User: The target is a polyketide cyclase/dehydrase from Actinomycetota.

Target sequence: MSKLAKVHVTHQFTSDPATVFAALSEHENLASIFPARITRVRNGHDSRNGAGSVRRLKIGPLPAFEETVMTAEEPALIEYRITKGSPLKSHRGVQRLTPTADGGTQLDYTIEFAAPVPGLAKVVALALTQSITSGLPKLAP

Starting minibinder sequence: SKRLEATLQQLLDVIEYYRSNGANPRAADRSERIVRRAISRGNVPKAPLTVLILAFDWWNDVQRRKQ

The two are predicted to dock like this:
Amino acid sequence: MSKLAKVHVTHQFTSDPATVFAALSEHENLASIFPARITRVRNGHDSRNGAGSVRRLKIGPLPAFEETVMTAEEPALIEYRITKGSPLKSHRGVQRLTPTADGGTQLDYTIEFAAPVPGLAKVVALALTQSITSGLPKLAP
Amino acid sequence: SKRLEATLQQLLDVIEYYRSNGANPRAADRSERIVRRAISRGNVPKAPLTVLILAFDWWNDVQRRKQ
């Protein structure tokens, strides 16, 4: 049984939760966080960016993969999974937003996954941590 | 910075893992050079991405050998 790799990054925005949630929900905005070309594959069941919406990510020469939003609870929570095109197993991304006393937002961003080959999980975790840490400040004030 | 140095060492260790486990030696050497340059220039996203590409290429080679 493979151990799950975990990434956890926190960031505080001065923007309010609804603003940060909207920024995170727009799939193409994630290109400020990840070094990927991102395009929409499908709208969500009840809303453009909500549950059921799918994005395609292409990172350099790596094969493209798709992520599907599983839950979107405005303005507090987005959960998504890789659903196509990646060797990662048991992948789950969670973006949890809580208001701060000064009207801003704390984001708790966790990603879990397993990889079928030695060393891949560590590299993916390092890449994710670096991209998210450096990219979140660009998403919103 | 200490954070960038720690990141560099982690990535070099992973490159060496793949080199020792049958990755293309030219690709591993090139990956190391790119990683060192990216860290020295503060291009943080490029360093782990380079190692991810090496890992994926190695993984694909392993899968092809099993076929």

Reply: All structures and binding outcomes here are computed predictions, not measurements.

User: Is N60F, in the binder's third helix, predicted to enhance binding?

Reply: The starting design has no reliable pose, so Asn60's contacts are unknown. Yes, the mutation enhances predicted binding and is carried forward. Phe60 rests against target Pro63, probably because an aromatic face suits the nonpolar proline ring.

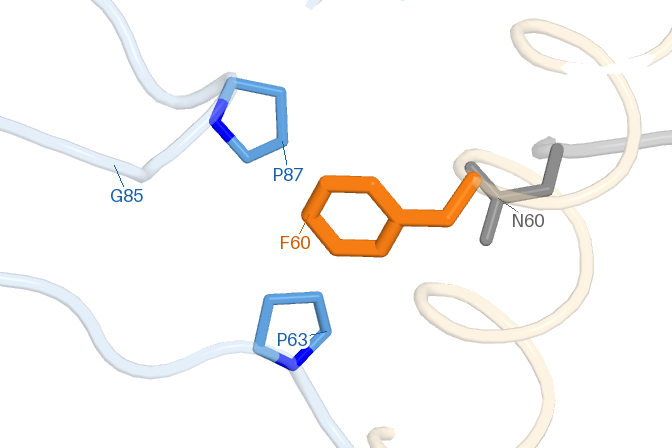
N60F beside target Pro63, Gly85 and Pro87, with the old side chain gray, the new one orange and target residues blue. Here and below, any dashes link polar atoms that lie close in one sampled model; only those that persist from model to model count as bonds in the text.

User: Gln10, in the binder's first helix, makes no steady target contact. Is Q10L a stronger or weaker binder than the best design so far?

Reply: Stronger, as modelled, so it stays. Leu10 only grazes target Lys122. Elsewhere, binder Pro45 gains contact with target Gln130, and binder Tyr18 loses a hydrogen bond to the backbone of target Leu120. These shifts don't clearly explain the gain.

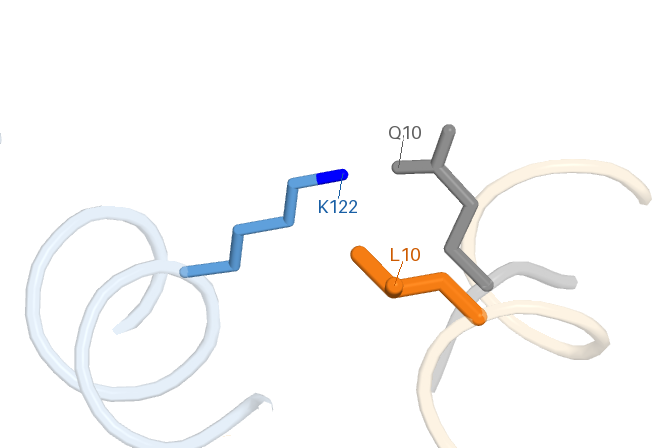
Q10L beside target Lys122.

User: Binder Tyr18 touches target Val117 and hydrogen-bonds to the Pro118 backbone, while binder Trp59 and Phe60 together cover target Pro63, Pro87 and Pro116. Does a design with Y18W, W59M and F60H bind less or more avidly?

Reply: Far less avidly, by prediction, and no reliable pose remains. Disturbing the aromatic cover over the prolines may be responsible, but no single mutation can be blamed.

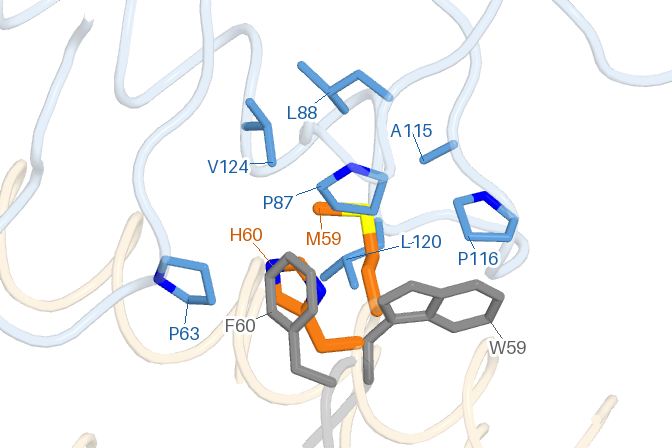
W59M and F60H near target Pro63, Pro87 and Pro116.

User: In the binder's third helix, Pro48 meets target Leu126 and Ala127, Leu52 meets target Val124, and Asp57 brushes target Leu62. Would you keep or drop P48L, L52I and D57T?

Reply: Keep them; predicted binding improves greatly. Leu48 and Thr57 retain the same partners, while Ile52 adds target Val123, as do binder Leu10 and Leu11. The group probably fits the target's nonpolar helix better, though the credit can't be divided.

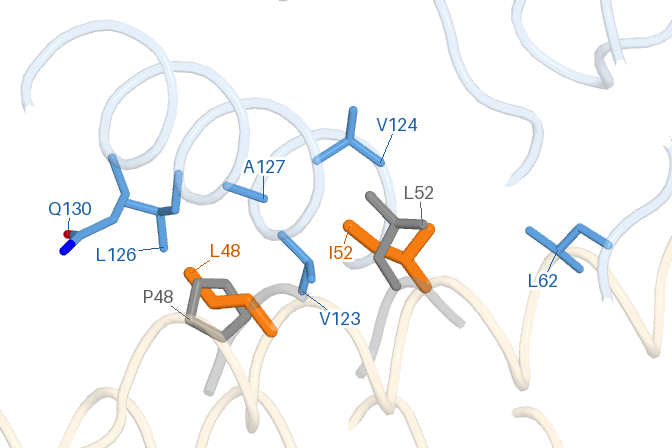
P48L and L52I with target Val123, Val124, Leu126 and Ala127.

User: What is your best estimate for L48G, I52Y and F60I, which replace two binder residues facing that target helix and the ring covering target Pro63 and Pro87?

Reply: They weaken binding greatly, by this estimate. Gly48 hardly reaches the target, Tyr52 trades target Val123 for Leu62 and Leu120, and Ile60 loses target Pro87. Poorer packing at both patches is a plausible cause.

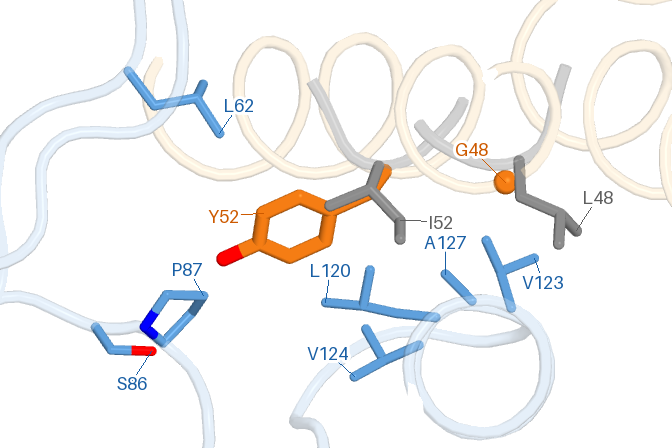
I52Y and L48G with target Leu62, Leu120, Val123, Val124 and Ala127.

User: After F60L alone, replacing that same ring, does the binder bind more or less avidly?

Reply: Much less avidly, the prediction suggests. Leu60 keeps target Pro63 but loses Pro87, and binder Leu49 loses target Pro35. Being nonpolar seems insufficient here: phenylalanine's broad, flat ring may be what spans both prolines.

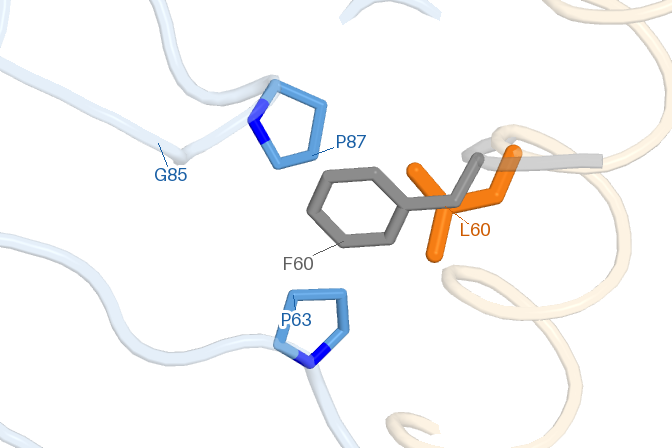
F60L beside target Pro63, Gly85 and Pro87.

User: Binder Leu10 now touches target Lys122 and Val123, binder Pro45 touches target Gln130, and binder Trp59 touches target Ser86, Pro87 and Pro116. Do L10Q, P45K and W59I enhance binding?

Reply: Yes, they enhance predicted binding, giving the best design so far. Gln10 and Lys45 make only glancing contacts, and Ile59 lies against target Pro87, Pro116 and Val117. Binder Tyr18 regains hydrogen bonds to the target backbone at Pro118 and Leu120, and binder Val44 meets target Gln130, so the benefit may be indirect.

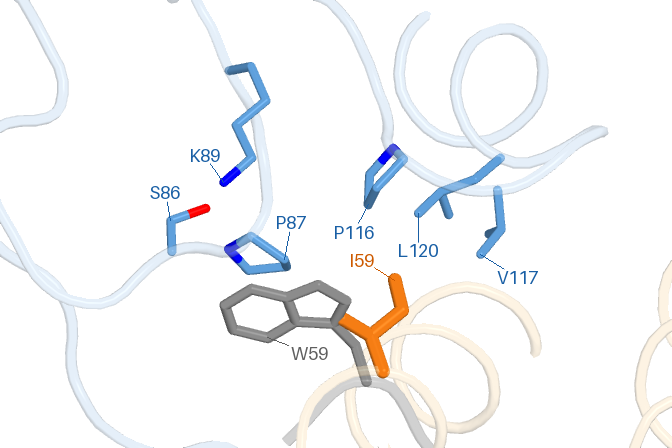
W59I with target Ser86, Pro87, Pro116 and Val117.

User: Y18F, V44D and I52V replace that tyrosine, that valine and the isoleucine on target Val123 and Val124. Is this design a stronger or weaker binder?

Reply: Weaker, as computed. Phe18 still touches target Val117 but lacks the hydroxyl for hydrogen bonding, Asp44 only skims target Gln130, and Val52 loses target Val123. Any of these losses could contribute.

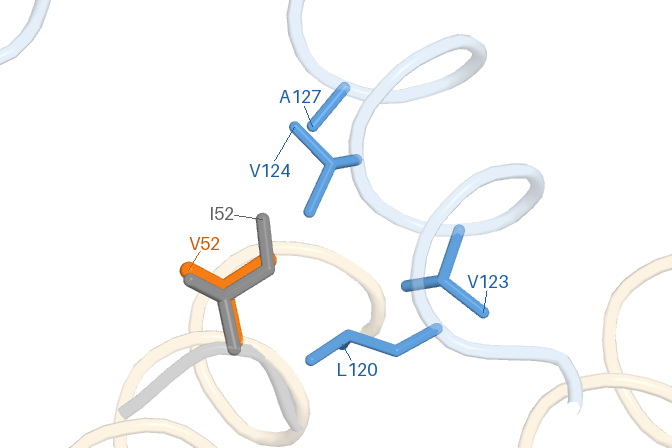
I52V with target Leu120, Val123, Val124 and Ala127.

User: Binder Leu11 sits on target Val123, binder Phe56 among target Leu62, Pro87, Leu88 and Leu120, and binder Phe60 on its two prolines. With L11P, F56V and F60M, does the design bind less or more avidly?

Reply: Far less avidly, in the prediction. Pro11 has no steady contact, Val56 loses target Leu88 and Leu120, and Met60 merely brushes target Pro63. Removing two rings probably hollows out the interface, and proline may also distort the first helix.

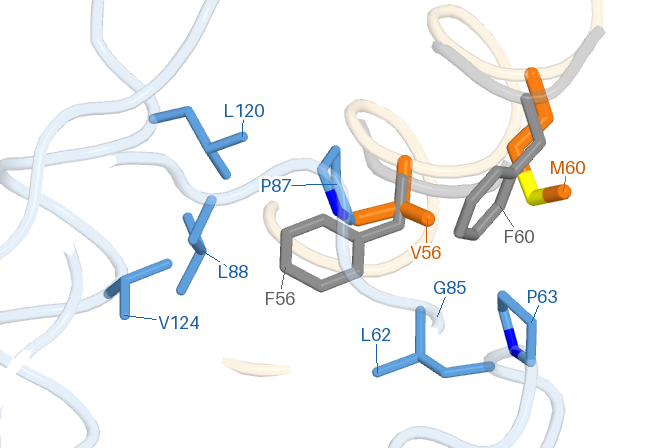
F56V and F60M with target Leu62, Pro63, Pro87, Leu88 and Leu120.

User: Binder Lys45 lightly touches target Gln130, Ser131 and Ser134. Would you keep or drop K45P?

Reply: Drop it; predicted binding suffers. Pro45 only grazes target Gln130, and binder Tyr18 loses both hydrogen bonds to the target backbone, which suggests a shift in how the binder sits.

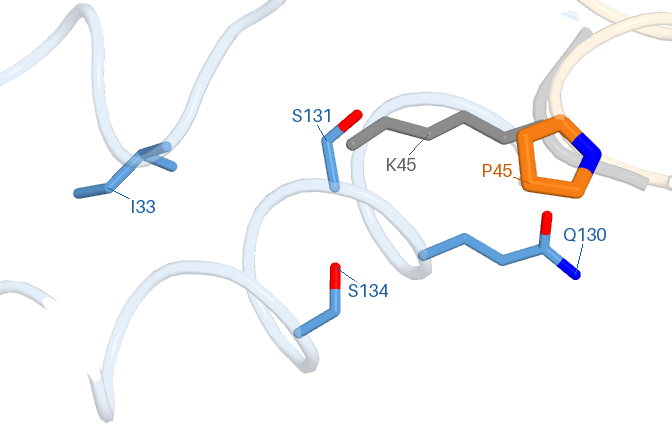
K45P beside target Gln130, Ser131 and Ser134.

User: Y18F, L48H and F60W replace the binder's hydrogen-bonding tyrosine, its leucine on target Val123, Leu126 and Ala127, and its ring on target Pro63 and Pro87. Would you estimate that they strengthen, weaken or preserve binding?

Reply: They weaken it greatly, by this estimate, leaving no dependable pose. Histidine may be too polar for that nonpolar patch and tryptophan too bulky for the prolines, but their effects can't be separated.

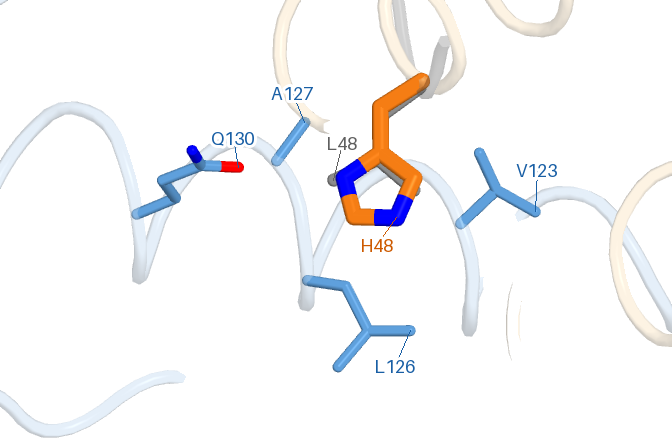
L48H with target Val123, Leu126, Ala127 and Gln130.

User: Y18L, K45P and I59W replace the same tyrosine, the lysine near target Gln130, and the isoleucine on target Pro87, Pro116 and Val117. Does the binder then bind more or less avidly?

Reply: More avidly, it seems from the prediction, and all three are carried forward. Binder Leu18 and Tyr17 contact target Val117, binder Pro45 settles against target Gln130, and binder Trp59 covers target Pro87 and Pro116. Nonpolar packing may make up for the missing hydrogen bonds. Since K45P alone is unfavorable, the gain probably depends on one or both companions.

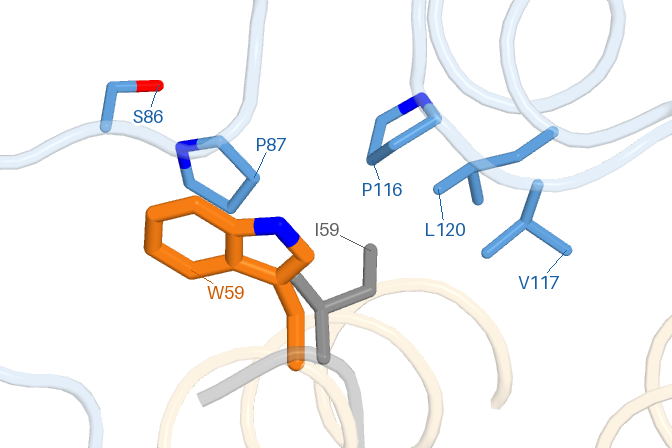
I59W with target Ser86, Pro87, Pro116 and Val117.

User: Binder Val14 rests on target Gly119. Does V14L enhance binding?

Reply: No, predicted binding is about unaltered, so Val14 stays. Leu14 reaches target Leu120 and Val123, but binder Leu18 loses target Val117, perhaps an even trade.

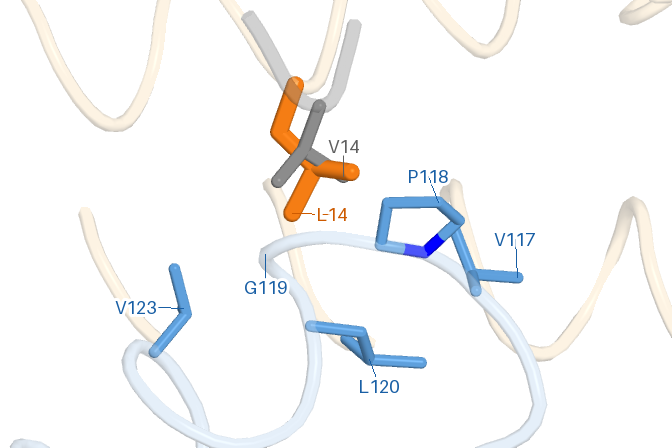
V14L with target Val117, Gly119, Leu120 and Val123.

User: Binder Leu18 lies against target Val117. Is L18F a stronger or weaker binder than the best design so far?

Reply: Much weaker, as modelled. Phe18 touches the same valine, so the contacts don't explain the drop.

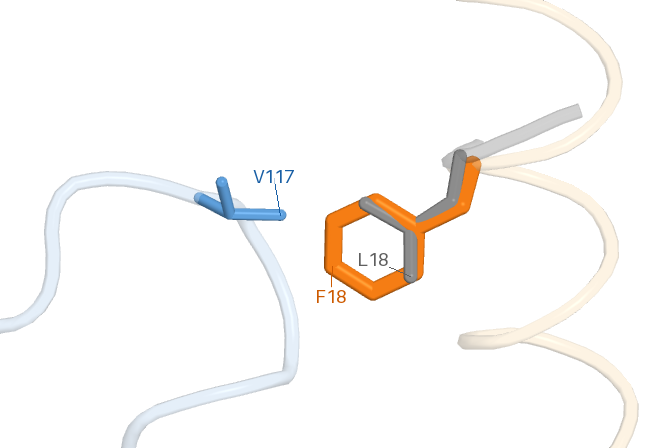
L18F beside target Val117.

User: Binder Val14 meets target Gly119, while binder Leu48 and Ile52 cover target Val123, Val124, Leu126 and Ala127. With V14M, L48E and I52R, does the design bind less or more avidly?

Reply: Far less avidly, as computed, with no trustworthy pose. Placing two charged side chains against a nonpolar helix is a likely cause, though Met14 could also contribute.

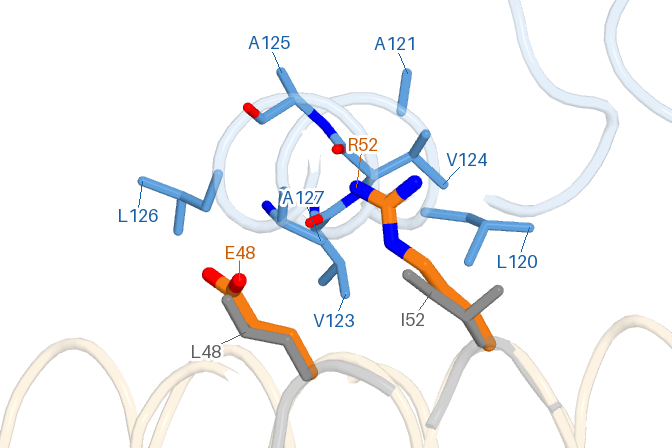
I52R and L48E laid onto the earlier design's pose, near target Val123, Val124, Leu126 and Ala127.

User: Binder Leu49 just brushes target Ile59. Would you keep or drop L49K?

Reply: Either way; predicted binding hardly shifts, and Leu49 stays. Lys49 makes no lasting target contact, so its charge probably remains in water at the interface's edge.

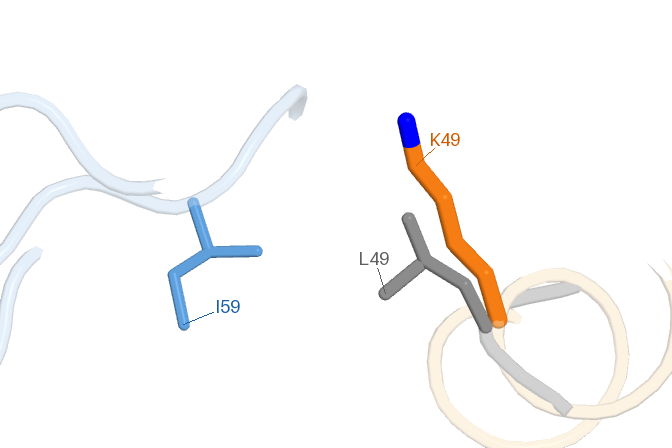
L49K beside target Ile59.

User: Binder Thr7 has no steady target contact, binder Gln10 skims target Lys122 and Leu126, and binder Trp59 covers target Pro87 and Pro116. What is your best estimate for T7I, Q10L and W59Y?

Reply: They preserve binding, by this estimate, and aren't carried forward. Ile7 grazes target Leu126, and Leu10 meets target Gly119, Lys122 and Val123. Tyr59 keeps both prolines and hydrogen-bonds to target Lys89, so one aromatic ring may stand in for another.

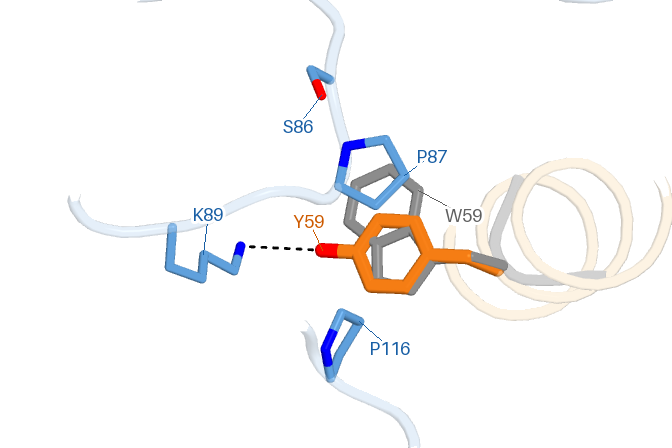
W59Y with target Ser86, Pro87, Lys89 and Pro116.

User: Binder Ala6 also lacks a steady target contact. After A6G, with the same T7I and Q10L, does the binder bind more or less avidly?

Reply: Apparently neither; predicted binding looks unchanged, and the best design so far stands. Gly6 gains no contact, while Ile7 and Leu10 find the same partners as before. Extra packing at this edge seems to add little.

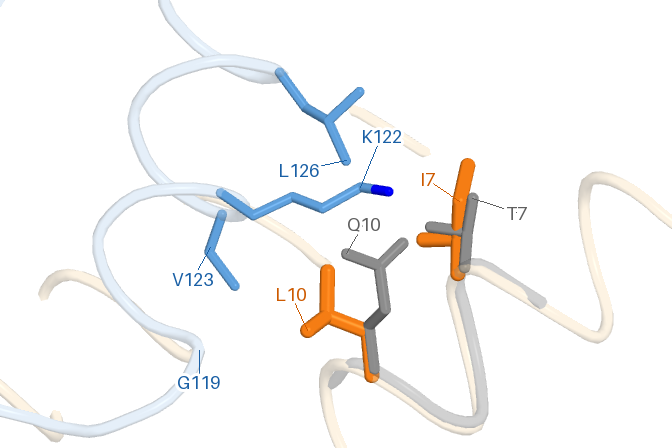
Q10L and T7I with target Gly119, Lys122, Val123 and Leu126.

User: Which design is best overall, and what does this target want from a binder?

Reply: The best differs from the start by Y18L, P48L, L52I, D57T and N60F. It is predicted to bind far better, with a confidently modelled interface.

Its sequence: SKRLEATLQQLLDVIEYLRSNGANPRAADRSERIVRRAISRGNVPKALLTVIILAFTWWFDVQRRKQ

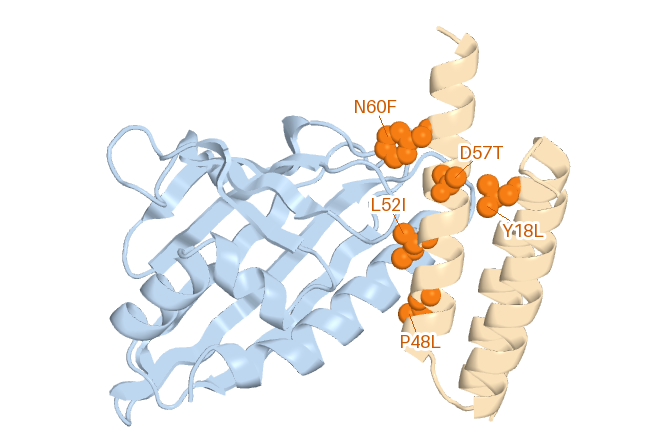
The whole final complex, with the target pale blue, the binder pale orange and side chains that differ from the start as orange spheres.

The predictions favor a largely nonpolar face, carried by the binder's third helix. Binder Phe60 spans target Pro63, Gly85 and Pro87, and binder Phe56 sits among target Leu62, Pro87, Leu88 and Leu120. Binder positions 48 and 52 suit aliphatic side chains, leucine and isoleucine, against target Val123, Val124, Leu126 and Ala127. Binder position 59 is more tolerant, with tryptophan, tyrosine and isoleucine each covering target Pro87 and Pro116 in well-ranked designs. From the first helix, Leu11, Val14, Tyr17 and Leu18 cover the target's Val117 to Gly119 loop and Val123.

The predictions disfavor leucine at binder position 60 and phenylalanine at 18. Designs with glycine, histidine or glutamate at 48, valine, tyrosine or arginine at 52, or proline at 11 with valine at 56 also fare poorly, though always alongside other mutations. Charge appears tolerable at the rim, at 45 and 49, and is best kept out of the nonpolar center.